Minibinder mutations against a DUF1330 domain-containing protein

The binder covers a surface of the target, a DUF1330 domain-containing protein, where a helical stretch lies beside strands and loops, mixing hydrophobic and charged side chains with exposed backbone. The binder has 84 residues and meets this surface with its first two helices. All structures and binding effects described here are inferred by computation, not observed in experiments.

Target sequence: MPAYVIGQVEVTDPETFAKYGAQVPATIEQYGGRYLVRGGATEAIEGDWAPPRVVVLEFPTMEQLKKWYYSEEYKPLIALRQQSAKTQLSFVEGYIPS

Starting binder sequence: DIMLAKRLKREIRKLNKIINRYYGILRDLWNRYKASDSPKEKKAIYKEINEALNESEPVEDAVMRRERALERVRAILSGKSSSQ

Modelled complex:
């Protein structure tokens, strides 16, 4: 089952956030993941949900996703992200129709 | 080879200059954001910040890939020198 990181990011130090962003893709690729959404434009259609910046990552499995998130490669970058942005992240199981 | 390594270094320098310009743009946008008292203006500036991030990210990815390639070329050249 594929697994996803769905995040809402409020950047609070854009220059530092860019430096964080420069380092992250290599760690994602190392664990088999990829960006599906990386700060693409958003439009609120129903309700007030139009977060400032949205990210969506896809991993082959929840196990691989968690291995990445808690890895020696990514864990140090969590501090840099939190220093430069207010983030809300959830791990979400994918859906494969039969 | 030595020519590939020189080309990669030159390309990395050029791309890093672009990245540094984006860092300046982001810093300036953030200062304008913090200085504004208008919610409407803040929203517009934040959109520009997000656009600048989106524009700089592919350039940073291009640097990362060239740095990996350069590292591989240097390892090959060092191995050839070490074998002498």
């Amino acid at each position: 089952m594929p697994a996803y990181v769905i995040g809402q990011v409020e950047v609070t130090d854009p220059e530092t956030f860019a430096k964080y962003g420069a380092q992250v893709p290599a760690t994602i690729e190392q664990y088999g993941g990829r960006y599906l959404v990386r700060g693409g434009a958003t439009e609120a259609i129903e309700g007030d949900w139009a977060p400032p910046r949205v990210v969506v990552l896809e991993f082959p499995t929840m196990e691989q996703l968690k291995k990445w998130y808690y890895s020696e490669e990514y864990k140090p970058l969590i501090a840099l992200r939190q220093q430069s942005a207010k983030t809300q992240l959830s791990f979400v199981e994918g859906y494969i129709p039969s | 080879d030595i020519m590939l390594a020189k080309r990669l270094k030159r390309e990395i320098r050029k791309l890093n200059k672009i990245i540094n310009r984006y860092y300046g743009i982001l810093r300036d946008l953030w200062n304008r954001y913090k200085a504004s008292d208008s919610p409407k203006e803040k929203k517009a500036i934040y959109k520009e910040i997000n656009e600048a991030l989106n524009e700089s990210e592919p350039v940073e990815d291009a640097v990362m890939r060239r740095e990996r390639a350069l590292e591989r070329v240097r390892a090959i050249l060092s191995g050839k020198s070490s074998s002498q």

Each candidate is built from and compared with the current lead, initially the starting design. Mutated residues always belong to the binder, and the residues they contact belong to the target.

1. Leucine goes in place of both Asn54 and Arg68 on helix 2. Asn54 hydrogen-bonds to the target's Gly39 backbone and Arg53, while Arg68 forms a salt bridge with Glu29. The prediction is about level with the current lead, which stays. Leu54 rests against Gly39 and Leu68 only grazes Glu29, so the lost polar bonds seem dispensable or compensated.

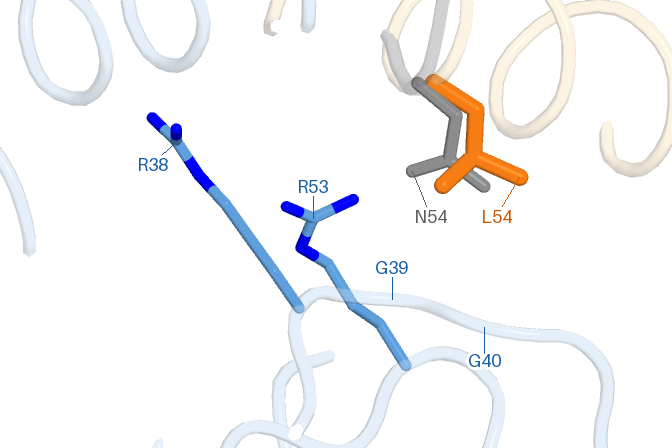
Leucine in place of Asn54 near target Arg38, Gly39 and Arg53, with the old side chain gray, the new one orange and target residues blue. Here and below, any dashes link polar atoms that lie close in one sampled model; a bond that most other predictions lack is treated as absent in the text.

2. This candidate has glycine in place of Trp30, which lies on helix 1 against the target's Thr12 and Pro14. It comes out ahead in the prediction and becomes the current lead. Gly30 hardly reaches Pro14, but binder Arg27 now packs against Glu15 and binder Tyr46 hydrogen-bonds to the Val9 backbone. Removing the bulky ring may let its neighbors settle closer.

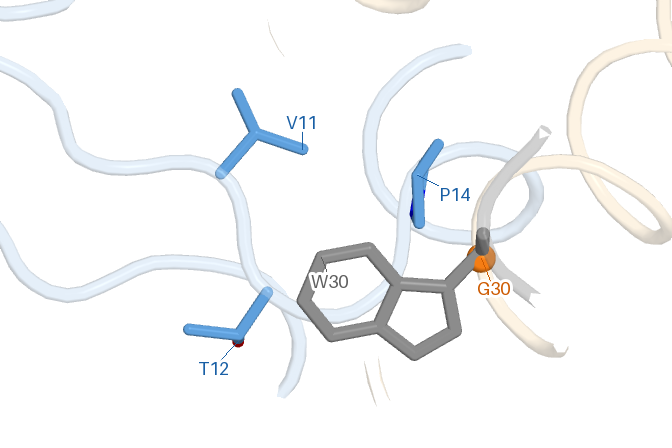
Glycine in place of Trp30, beside target Thr12 and Pro14.

3. Helix 2 receives methionine in place of Asn50 and glutamine in place of Arg68. Asn50 hydrogen-bonds to the target's Gly39 backbone and Arg53; Arg68 touches Ala26 and pairs with Glu29. Together the mutations are predicted to stabilize the complex, and both carry forward. Met50 lies against Val11 and Arg53, Gln68 brushes Glu29, and binder Leu53 and Asn54 lose contact with target Arg53. Methionine's flexible, nonpolar chain may suit this spot, though its contribution is not isolated.

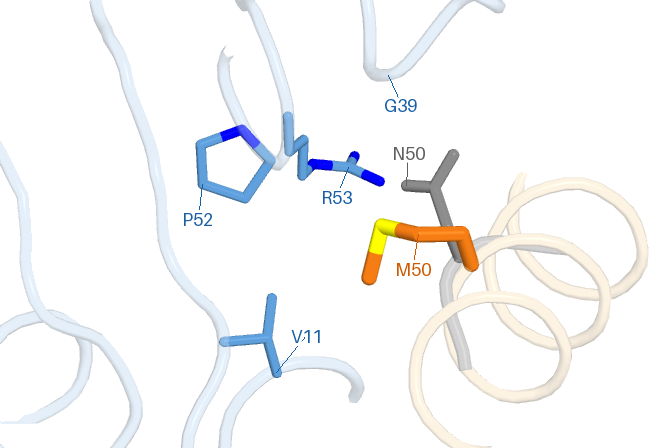
Methionine in place of Asn50, among target Val11, Gly39 and Arg53.

4. The mutations are glutamine in place of Asn54, which bonds to the target's Gly39 backbone, and glutamate in place of helix 2's Arg65, which pairs with Glu29. The candidate comes out behind in the prediction. Gln54 keeps the backbone bond, whereas Glu65 has no lasting contact, making the lost salt bridge a plausible cause.

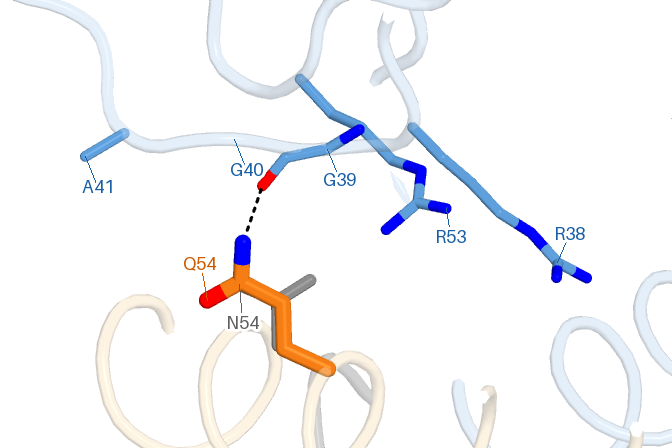
Glutamine in place of Asn54, near target Arg38, Gly39 and Arg53.

5. Midway along helix 2, leucine goes in place of Ser56, which has no stable contact, and glutamine in place of Glu60, which rests on the target's Ala22. This pair comes out ahead in the prediction and joins the current lead. Leu56 grazes Ala18, while Gln60 keeps the Ala22 contact and hydrogen-bonds to the Ala18 backbone. An amide can donate that bond where a carboxylate cannot, which may contribute.

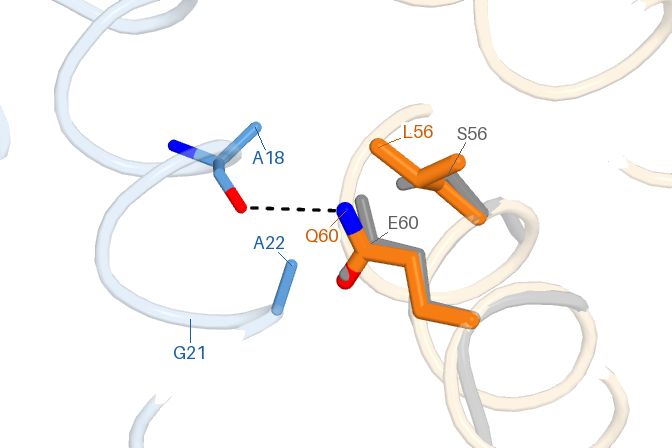
Glutamine in place of Glu60 and leucine in place of Ser56, by target Ala18 and Ala22.

6. Also on helix 2, this candidate has tyrosine in place of Leu53, which sits on the target's Phe17 and Ala18, and glutamine in place of Met64, which covers Pro25 and Ala26. The mutations are predicted to destabilize the complex. Tyr53 adds contacts with Val11 and Pro14, including a backbone hydrogen bond, and Gln64 leaves Pro25 and bonds to Glu29. However, binder Asn54 and Arg65 lose their bonds to Gly39 and Glu29, suggesting a disturbed fit.

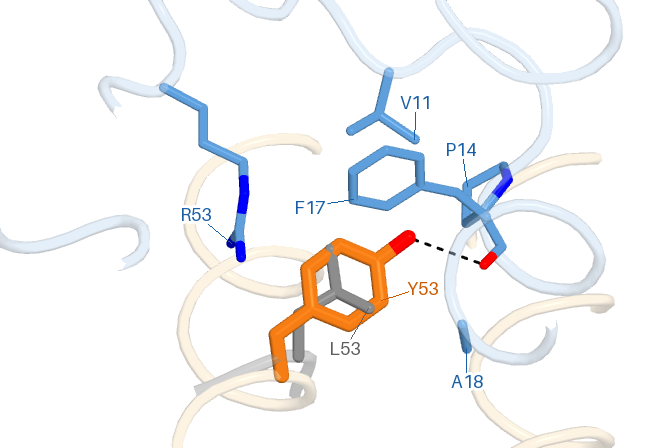
Tyrosine in place of Leu53, among target Val11, Pro14, Phe17 and Ala18.

7. Valine goes in place of Tyr23, which spans the target's Glu15, Ala18 and Lys19 from helix 1. Leucine goes in place of helix 2's Glu57, which forms salt bridges with Arg38 and Arg53. In the prediction, this candidate falls behind. Val23 reaches only Glu15, and Leu57 lies against Gly21 and Arg38. Lost coverage and lost charge pairing could each outweigh the contacts gained nearby.

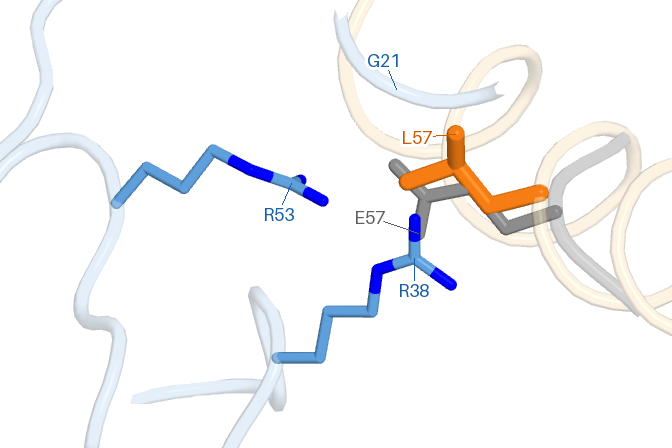
Leucine in place of Glu57, near target Gly21, Arg38 and Arg53.

8. Here glutamine stands in place of Arg27 and glutamate in place of Arg65, arginines that pair with the target's Glu15 and Glu29, respectively. The predicted effect is destabilizing. Gln27 still touches Glu15 and hydrogen-bonds to it, but Glu65 has no steady partner. Both acidic sites lose a countercharge, and either loss may matter.

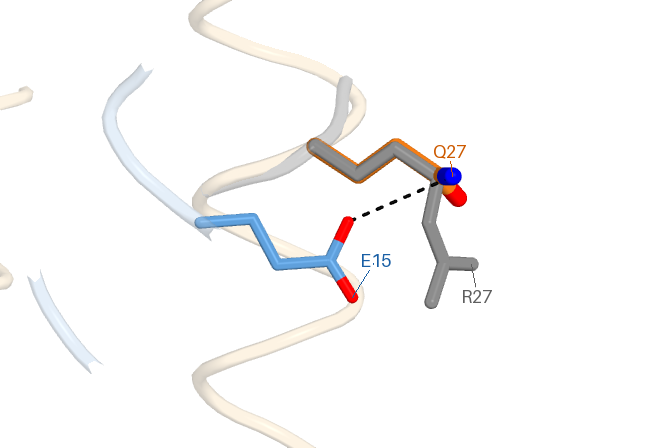
Glutamine in place of Arg27, facing target Glu15.

9. This candidate puts glutamine in place of Tyr23, which covers the target's Glu15, Ala18 and Lys19, and threonine in place of Gln60, which bonds to the Ala18 backbone and touches Ala22. It comes out behind in the prediction. Gln23 retains only Lys19 and Thr60 only Ala22, so a looser hold on the target's helical stretch may be responsible.

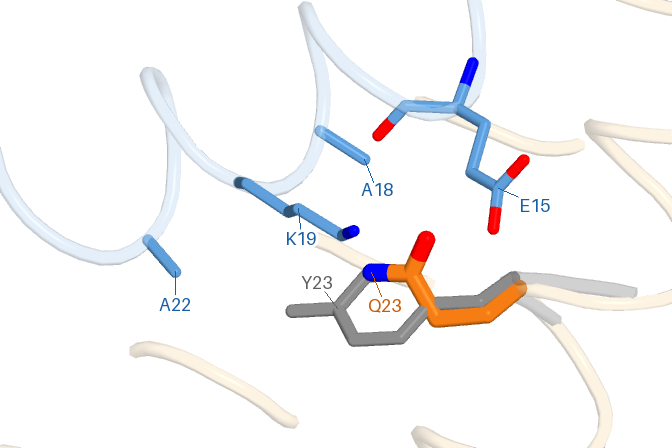
Glutamine in place of Tyr23, along target Glu15, Ala18 and Lys19.

10. Isoleucine goes in place of both Leu53, which contacts the target's Phe17 and Ala18, and Leu56, which skims Ala18. The predicted stability is essentially unchanged, and the current lead stays. Ile53 meets Val11 and Phe17, while Ile56 takes over packing against Ala18. Similarly sized hydrophobic residues apparently share out the same patch.

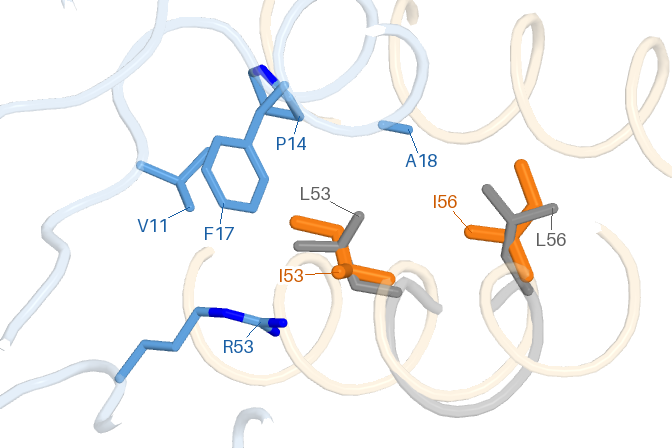
Isoleucine in place of Leu53 and Leu56, near target Val11, Phe17 and Ala18.

11. Phenylalanine in place of Glu57, the partner of the target's Arg38 and Arg53, accompanies glutamate in place of Arg65, the partner of Glu29. The combination is predicted to destabilize the complex. Phe57 lies against Phe17, Gly21 and Arg38, and Glu65 makes no lasting contact. Aromatic packing and new hydrogen bonds nearby seem unable to offset the missing salt bridges.

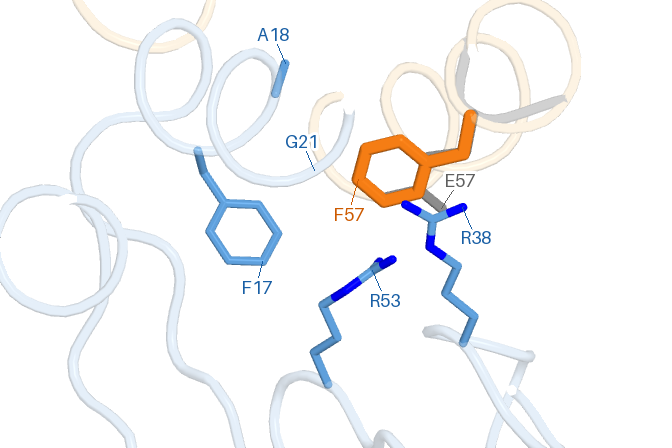
Phenylalanine in place of Glu57, among target Phe17, Gly21, Arg38 and Arg53.

12. The only mutation is lysine in place of Glu57, which bridges the target's Arg38 and Arg53. The prediction puts it behind the current lead. Lys57 touches Arg38 and bonds to its backbone, but brings positive charge close to Arg53. Attraction probably turns to repulsion, the most direct evidence that this site prefers an acid.

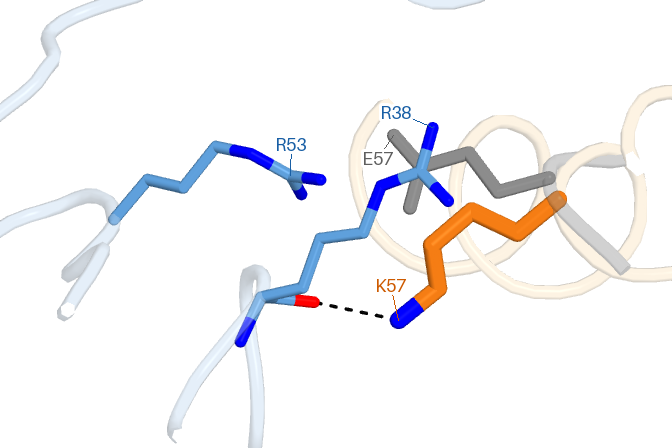
Lysine in place of Glu57, facing target Arg38 and Arg53.

13. Tryptophan goes in place of Met50, which touches the target's Val11 and Arg53, and tyrosine in place of Leu53, which touches Phe17 and Ala18. These mutations are predicted to destabilize the complex. Trp50 shifts to Gly40 and Ala41 and bonds to the Gly39 backbone, while Tyr53 again extends to Val11 and Pro14. As in candidate 6, binder Asn54 loses its Gly39 bond, hinting at crowding.

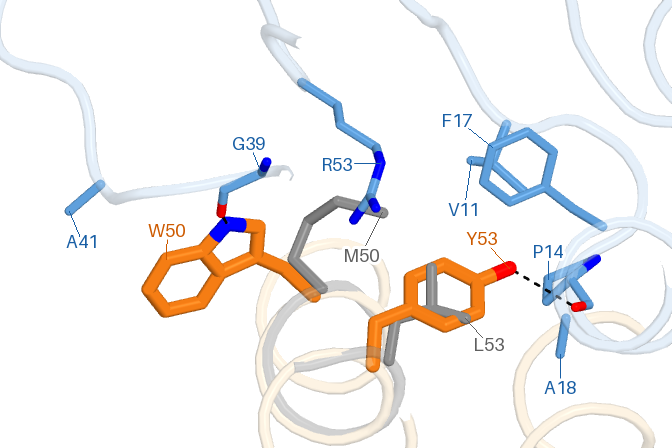
Tyrosine in place of Leu53 and tryptophan in place of Met50, near target Val11, Phe17 and Gly39.

14. This candidate has phenylalanine in place of Tyr23, which lies across the target's Glu15, Ala18 and Lys19, and glutamate in place of Gln60, which bonds to the Ala18 backbone. It comes out behind in the prediction. Phe23 preserves the ring's contacts, while Glu60 only rests on Ala22. The missing backbone bond is the visible difference, although tyrosine's hydroxyl could also matter.

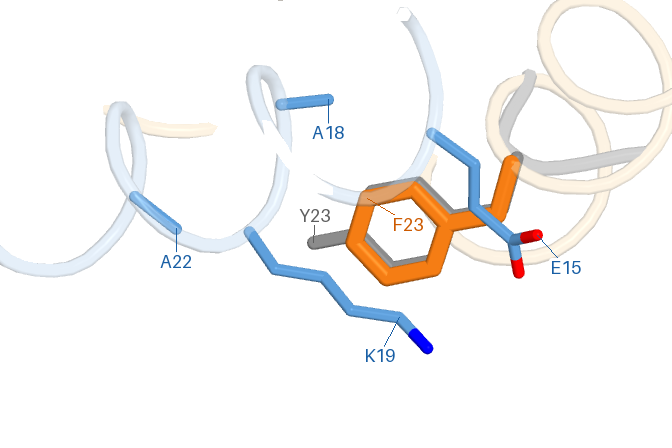
Phenylalanine in place of Tyr23, along target Glu15, Ala18 and Lys19.

15. Early in helix 2, glutamate goes in place of Tyr46 and valine in place of Ile49. Tyr46 contacts the target's Val11 and Pro52 and bonds to the Val11 backbone; Ile49 touches Pro14. Predicted stability barely moves, so neither is adopted. Glu46 keeps Pro52 but approaches the like-charged Glu10, Val49 touches Val11 and Pro14, and binder Met50 leaves Val11. The contacts do not explain why this costs so little.

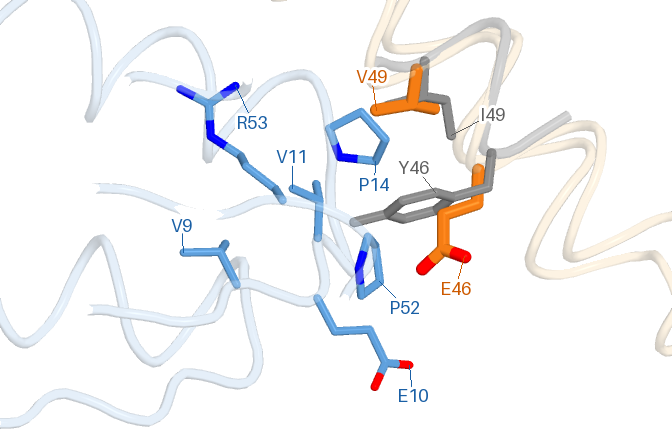
Glutamate in place of Tyr46 and valine in place of Ile49, near target Glu10, Val11, Pro14 and Pro52.

16. The mutations are phenylalanine in place of Leu56, which just reaches the target's Ala18, and asparagine in place of Glu57, which pairs with Arg38 and Arg53. The result trails in the prediction. Phe56 covers Ala18 and Ala22, but Asn57 merely touches Arg38 and binder Gln60 loses its Ala18 bond. The lost polar interactions likely outweigh the added packing.

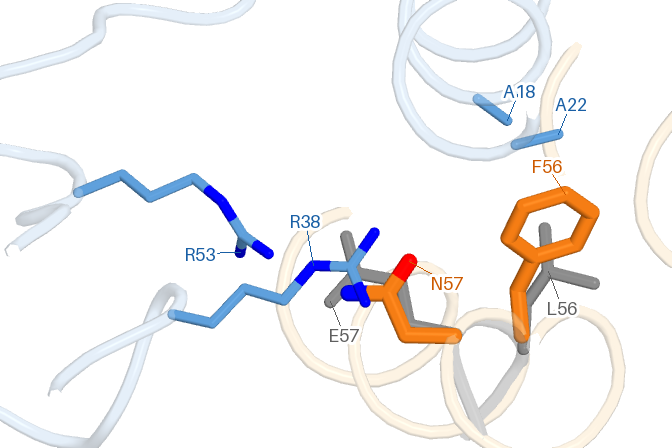
Asparagine in place of Glu57 and phenylalanine in place of Leu56, by target Ala18, Ala22, Arg38 and Arg53.

17. Alanine goes in place of Met50, which lies against the target's Val11 and Arg53, and aspartate in place of Glu57, which pairs with Arg38 and Arg53. The prediction is a less stable complex. Asp57 keeps both salt bridges, whereas Ala50 has no sustained contact. Lost methionine packing is a likely cause, though the shorter acid may contribute.

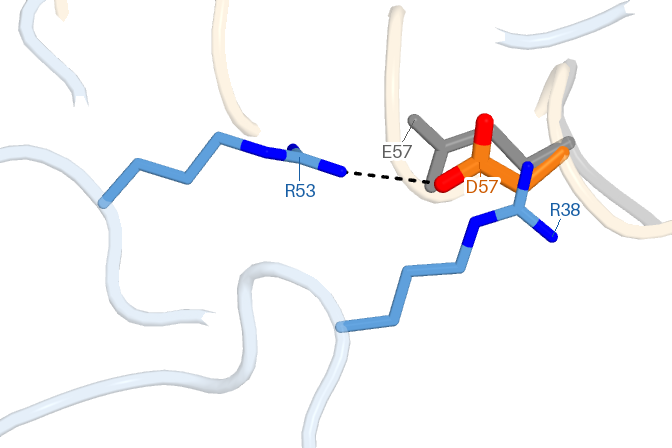
Aspartate in place of Glu57, facing target Arg38 and Arg53.

The best design overall is candidate 5, which carries Gly30, Met50, Leu56, Gln60 and Gln68. It comes out far ahead of the starting design in the prediction, with a confidently modelled interface.

Final binder sequence: DIMLAKRLKREIRKLNKIINRYYGILRDLGNRYKASDSPKEKKAIYKEIMEALNELEPVQDAVMRREQALERVRAILSGKSSSQ

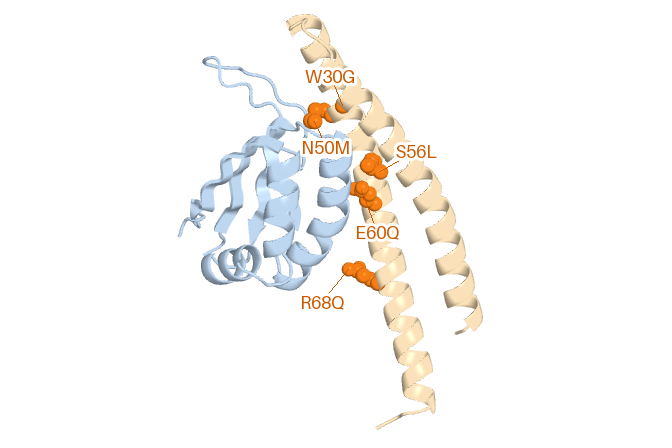
The final complex, with the target pale blue, the binder pale orange and side chains that differ from the start as orange spheres.

The predictions favor an acid at binder position 57, where glutamate engages the target's Arg38 and Arg53, with binder Asp61 also pairing with Arg38. They favor keeping binder Arg27 and Arg65 opposite target Glu15 and Glu29. Moderate hydrophobic side chains suit binder positions 50 and 53, over the target's Val11, Phe17 and Ala18. Along the target's helical stretch, the favored arrangement has binder Tyr23 across Glu15, Ala18 and Lys19, Gln60 bonding to the Ala18 backbone, and Met64 on Pro25 and Ala26. Binder positions 46, 49, 54 and 68 appear more tolerant.

The predictions disfavor tryptophan at binder position 30, tyrosine at 53, a neutral or positive residue at 57 and glutamate at 65. Only glycine at 30 and lysine at 57 are tested alone, so the other preferences are inferred from paired mutations.